The target is the flagellar protein FliJ from Eubacteriales.

Target sequence: MAKFKFSLKSVEKYRNITLDEAKAHYAKAVADVGRQEQVISKINEEIANINRELNEKNSQGITILEYQGYKVYIKIQENNLKNEEEKLKGLKKIENRRRRELITAKTDVMSIEKLREKRFEEHRKEEGKKEALATEEFISNQLSSRK

Starting minibinder: SSTIDRLRAHAKEVKAEVQRRLRAGLGDPQDLRNSIQDLKNGIAELLRIKRSGLSAAEKQKRVRKIMVLVAGILNLFGMSVDKLQEIAR

All structures, and the effect of every sequence change, are inferred from computed predictions rather than measured.

Problem: Is there any predicted binding benefit from swapping N34D and K83E into the starting binder?

Solution: No predicted benefit, no harm. These positions, on binder helices 2 and 4, make no steady target contact before or after turning acidic. The starting design remains the current lead.

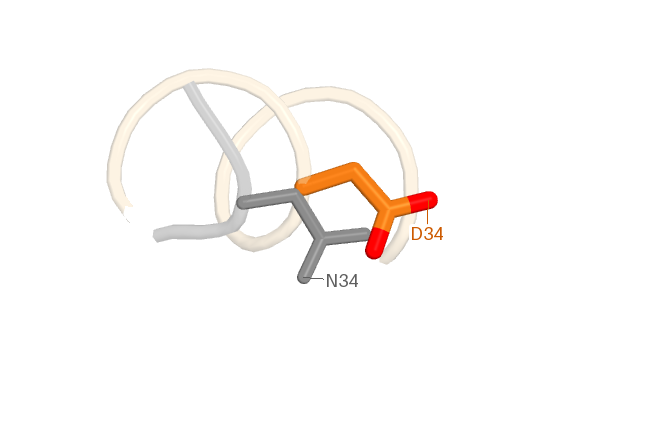
Binder swap N34D, with no target residue near enough to draw; close-ups show old side chains gray, new ones orange and target residues blue. Dashes in these pictures mark polar contacts in a single prediction; the text goes by what most predictions agree on, which may be fewer bonds.

Problem: Is the R64Q, Q85I variant predicted to bind less or more avidly than the current lead?

Solution: Less avidly, by prediction. In the lead, R64 on binder helix 3 lies against target N49 and I50 and forms salt bridges with target E46 and E53. Binder Q85, on helix 4, hydrogen-bonds to target N79 and N80. The swaps remove a charge and an amide, which may be why the variant has no reliable pose.

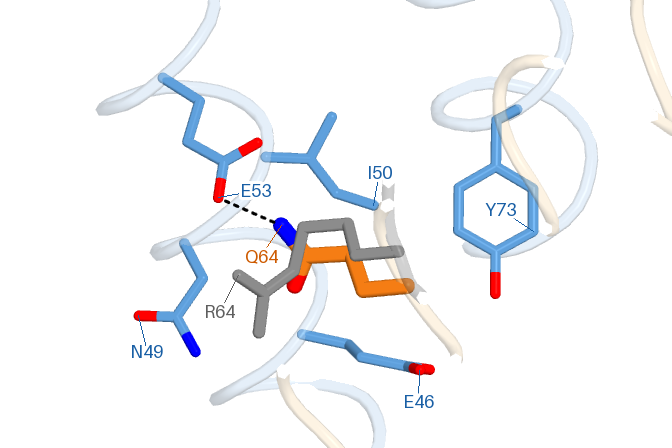
Binder swap R64Q with target E46, N49, I50, E53 and Y73.

Problem: Is the R64K, Q85T variant a poorer binder in the predictions?

Solution: Yes, a poorer predicted binder, again with an uncertain placement. Lysine keeps the charge but lacks arginine's broad tip, and threonine is shorter than glutamine. Either could be responsible.

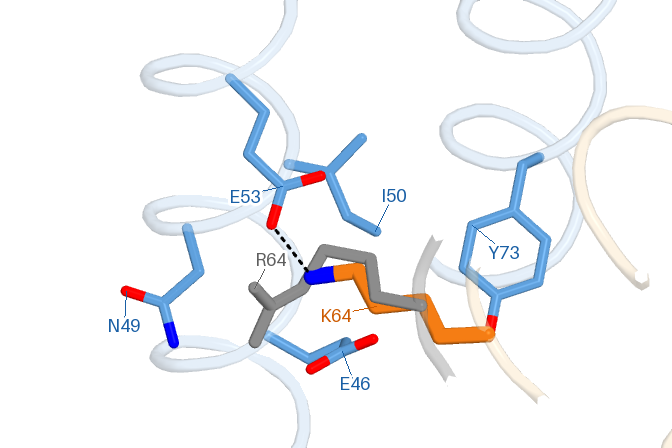
Binder swap R64K with target E46, N49, I50, E53 and Y73.

Problem: Should I expect R64V with V81I to boost binding?

Solution: No, expect a decline. Valine touches target E46 and Y73 but cannot form salt bridges, and binder Q60 loses its hydrogen bond to target E46. Binder position 81, on helix 4, only grazes the target either way, so the lost polar contacts are the likelier cause.

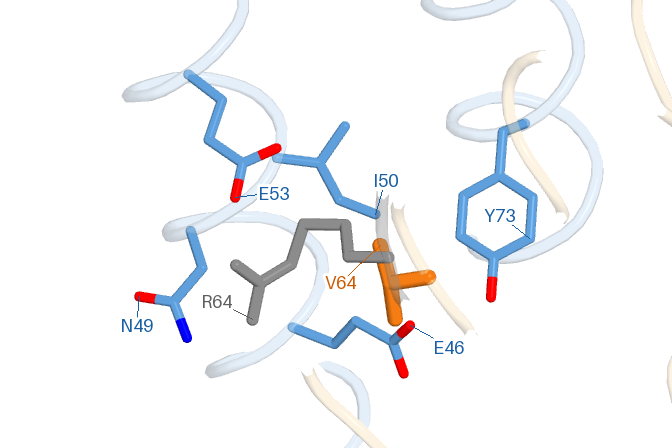
Binder swap R64V with target E46, N49, I50, E53 and Y73.

Problem: Any predicted binding benefit from H10Y with M67F?

Solution: None. The pair is a predicted liability. Binder H10, on helix 1, has no steady target contact, while binder M67 rests on target Y73. A rigid ring may fit there less well than flexible methionine, but the variant's pose is too uncertain to tell.

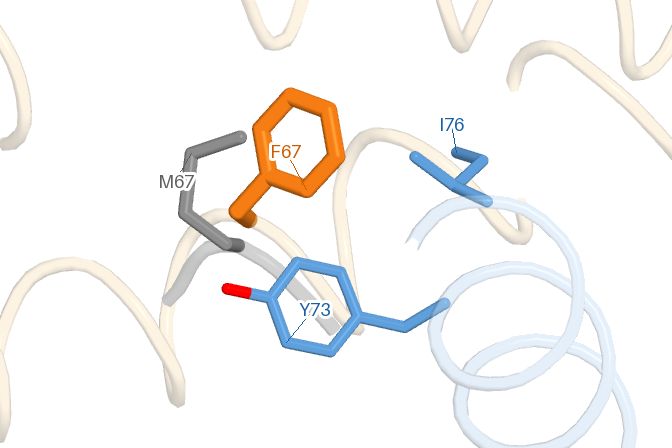
Binder swap M67F with target Y73 and I76.

Problem: Is the R23K, L76Q variant predicted to bind less or more avidly?

Solution: More avidly, by prediction, and it becomes the current lead. Binder position 23, on helix 1, stays out of contact, and the new Q76 on helix 3 just brushes target L65. Binder R64, L84 and A88 gain packing on target Y73, V72 and I76 respectively, although binder Q85 loses its hydrogen bond to target N80. The benefit may be indirect.

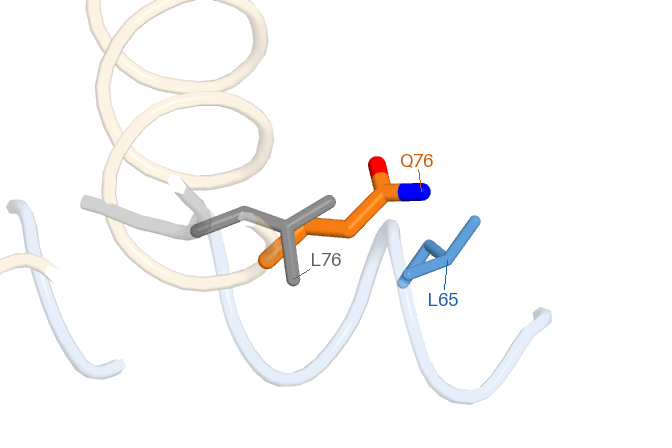
Binder swap L76Q with target L65.

Problem: Is the V18L, R51K variant a poorer predicted binder than this new lead?

Solution: No, it is a better predicted binder and takes over as lead. Neither position, on binder helices 1 and 2, steadily touches the target. Binder A71 gains packing on target Y73, and binder V81 and Q85 on target I76, while some other packing is lost. The helices may settle differently, but direct contacts do not explain the gain.

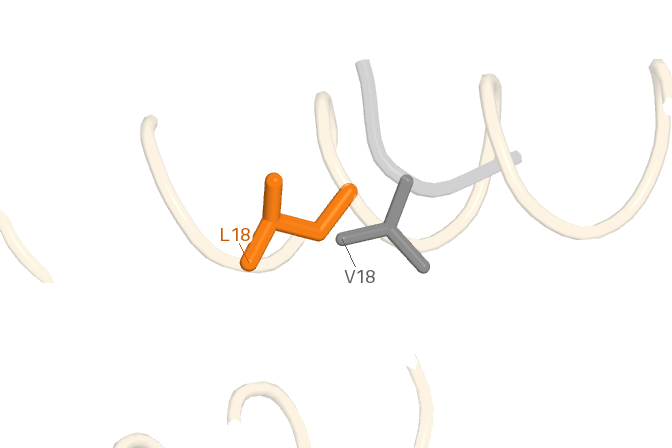
Binder swap V18L, with the old binder laid onto the new pose and no target residue near enough to draw.

Problem: Should I expect Q60G with R64Q to boost binding?

Solution: No, expect a decline. Glycine at binder position 60 loses the hydrogen bond to target E46 and tends to loosen helices. Binder Q64 touches target I50 and hydrogen-bonds to target E53, but both salt bridges are gone. This acidic patch seems to prefer a positive partner.

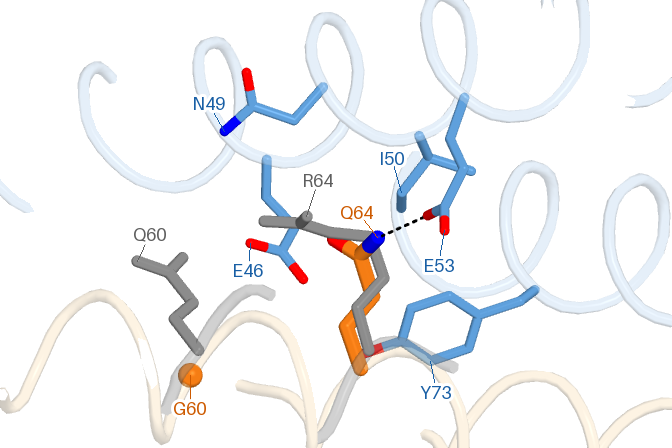
Binder swaps Q60G and R64Q with target E46, N49, I50, E53 and Y73.

Problem: Any predicted binding benefit from reverting K51R and Q76L?

Solution: No predicted benefit, no harm, so the lead stands. Binder position 51 stays out of contact, and leucine at 76 rests on target L65 as glutamine does. This suggests that the earlier gains owe more to V18L and R23K, which this variant retains.

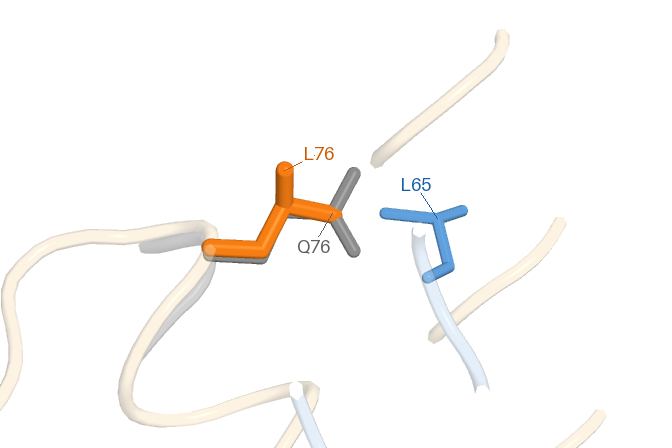
Binder swap Q76L with target L65.

Problem: Is the V68M, Q85S variant predicted to bind less or more avidly?

Solution: Far less avidly, by prediction. Binder V68, on helix 3, nestles against target G69, Y70 and Y73, and the longer methionine loses G69. Serine gives up the hydrogen bonds that binder Q85 makes to target N80 in the current lead. Binder R64 and A71 also lose packing, so the damage appears to spread.

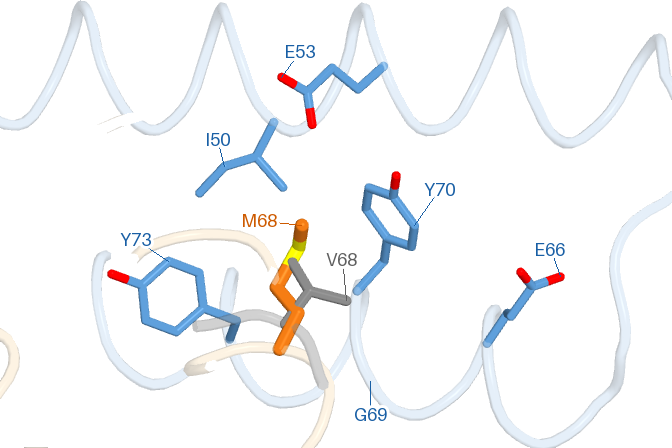
Binder swap V68M with target I50, E53, E66, G69, Y70 and Y73.

Problem: Is the N75K, R89A variant a poorer binder in the predictions?

Solution: No, an equivalent predicted binder, and the lead is unchanged. Binder K75 lies against target V72 as asparagine does. Alanine at the binder's last position gives up a salt bridge to target E84 and most contact with target N80, so that terminal grip looks dispensable.

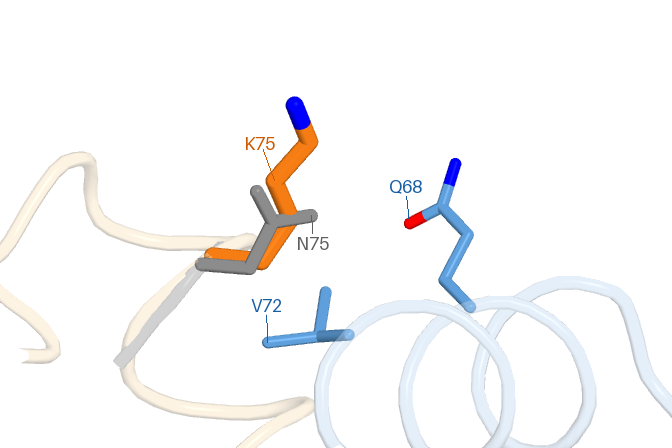
Binder swap N75K with target Q68 and V72.

Problem: Should I expect R64L with N75V to boost binding?

Solution: No, expect a decline. Binder V75 keeps the contact with target V72. Binder L64 sits against target I50 and Y73, but hydrophobic packing apparently cannot replace arginine's salt bridges.

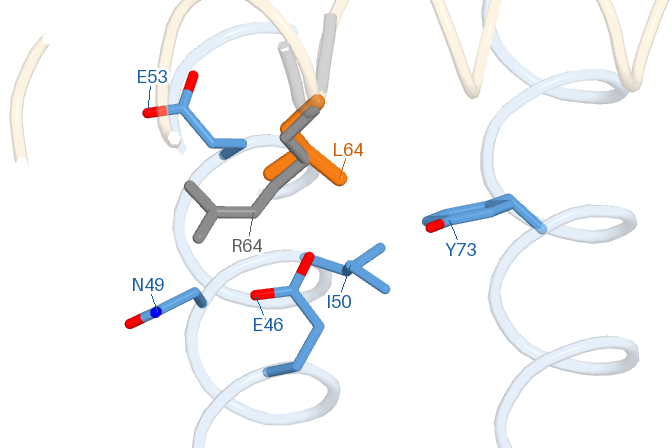
Binder swap R64L with target E46, N49, I50, E53 and Y73.

Problem: Any predicted binding benefit from K61N with Q76N?

Solution: No predicted benefit, no harm. On binder helix 3, position 61 still only grazes target E53, and 76 still meets target L65. Binder K65 gains a salt bridge to target E53, but the lead stays.

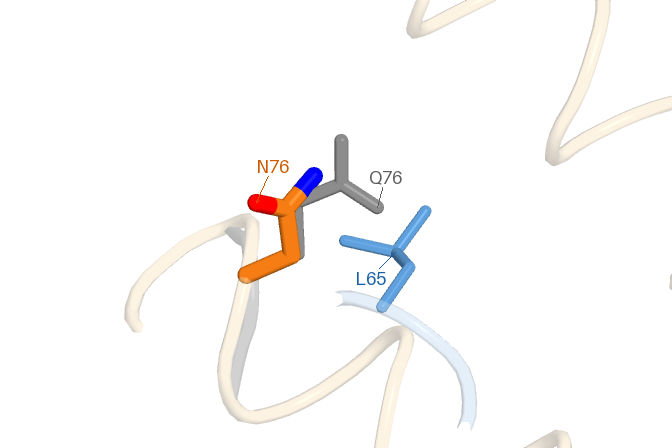
Binder swap Q76N with target L65.

Problem: Is the V81T, K83P variant predicted to bind less or more avidly?

Solution: About equally avidly, by prediction, so the lead holds. Threonine, shaped like valine, keeps binder position 81 against target I76. Proline can disrupt a helix, but seems tolerated at binder position 83, which has no steady target contact.

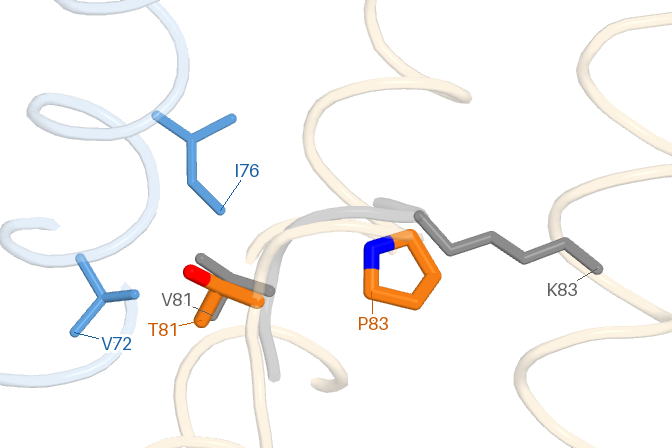
Binder swaps V81T and K83P with target V72 and I76.

Problem: Is the M67V, V68F variant a poorer binder in the predictions?

Solution: Yes, a far poorer predicted binder, with no dependable pose. In the lead, both binder residues touch target Y73. Valine may fall short at 67, and phenylalanine may crowd the space beside target G69, but the two effects cannot be separated.

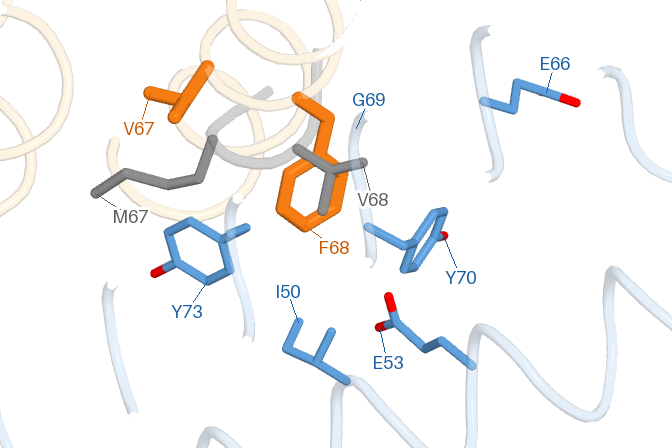
Binder swaps M67V and V68F with target I50, E53, E66, G69, Y70 and Y73.

Problem: Should I expect Q85N with A88F to boost binding?

Solution: No, expect a steep decline. Binder N85 keeps the amide but loses the hydrogen bonds to target N80, probably for lack of reach. On binder helix 4, A88 touches target Y73, and phenylalanine adds target I76 and Q77. That bulk may shift the binder, whose R64 and A71 lose packing on target E53 and Y73 respectively.

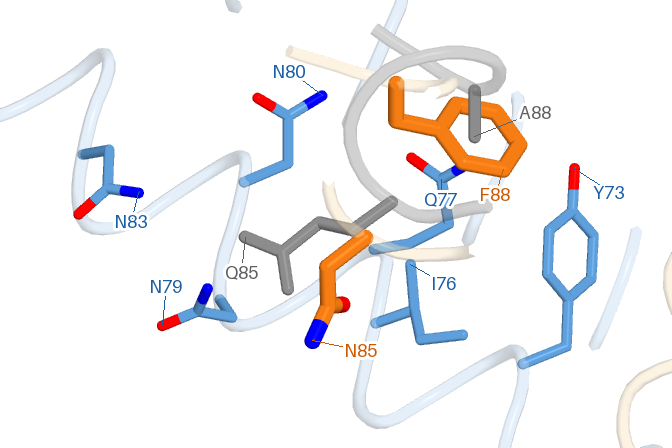
Binder swaps Q85N and A88F with target Y73, I76, Q77, N79, N80 and N83.

Problem: Any predicted binding benefit from K61N with A71Y?

Solution: None. The pair is a large predicted liability. Binder A71, on helix 3, fits against target V72 and Y73. Tyrosine also reaches target G69 and I76, but binder Q60, R64 and V68 all lose contacts. Since K61N appears in an earlier neutral variant, the ring is the likely cause, perhaps wedging the helices apart.

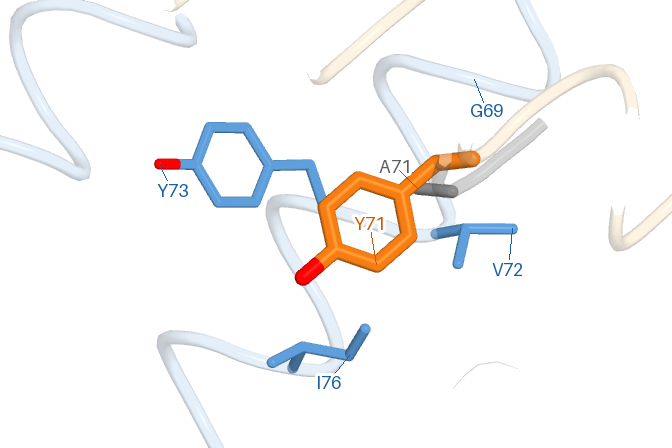
Binder swap A71Y with target G69, V72, Y73 and I76.

The best design carries V18L, R23K, R51K and L76Q. It is predicted to bind far better than the start, with a confidently modelled interface.

Final sequence: SSTIDRLRAHAKEVKAELQRRLKAGLGDPQDLRNSIQDLKNGIAELLRIKKSGLSAAEKQKRVRKIMVLVAGILNQFGMSVDKLQEIAR

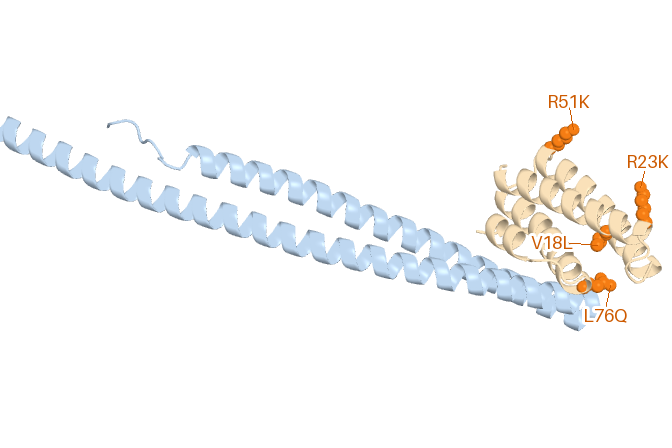
The final complex, with the target pale blue, the binder pale orange and side chains that differ from the start as orange spheres.

The predictions favor a binder that lays helices 3 and 4 across target G69, Y70, V72, Y73 and I76, with flexible M67 and compact V68, A71 and A88 making the close fit, and V81 and L84 alongside. They favor polar anchors on either side: binder R64 between target E46 and E53, supported by binder Q60, and binder Q85 reaching target N80. Swaps come in pairs throughout, so these individual preferences are inferences.

Binder positions 61, 75, 76, 81, 83 and 89 look more forgiving, and the predicted gains come from swaps with little or no direct target contact. The predictions argue against replacing R64, even with lysine, against shortening Q85 or removing its amide, and against larger side chains at binder positions 67, 68, 71 and 88, even where they touch more of the target.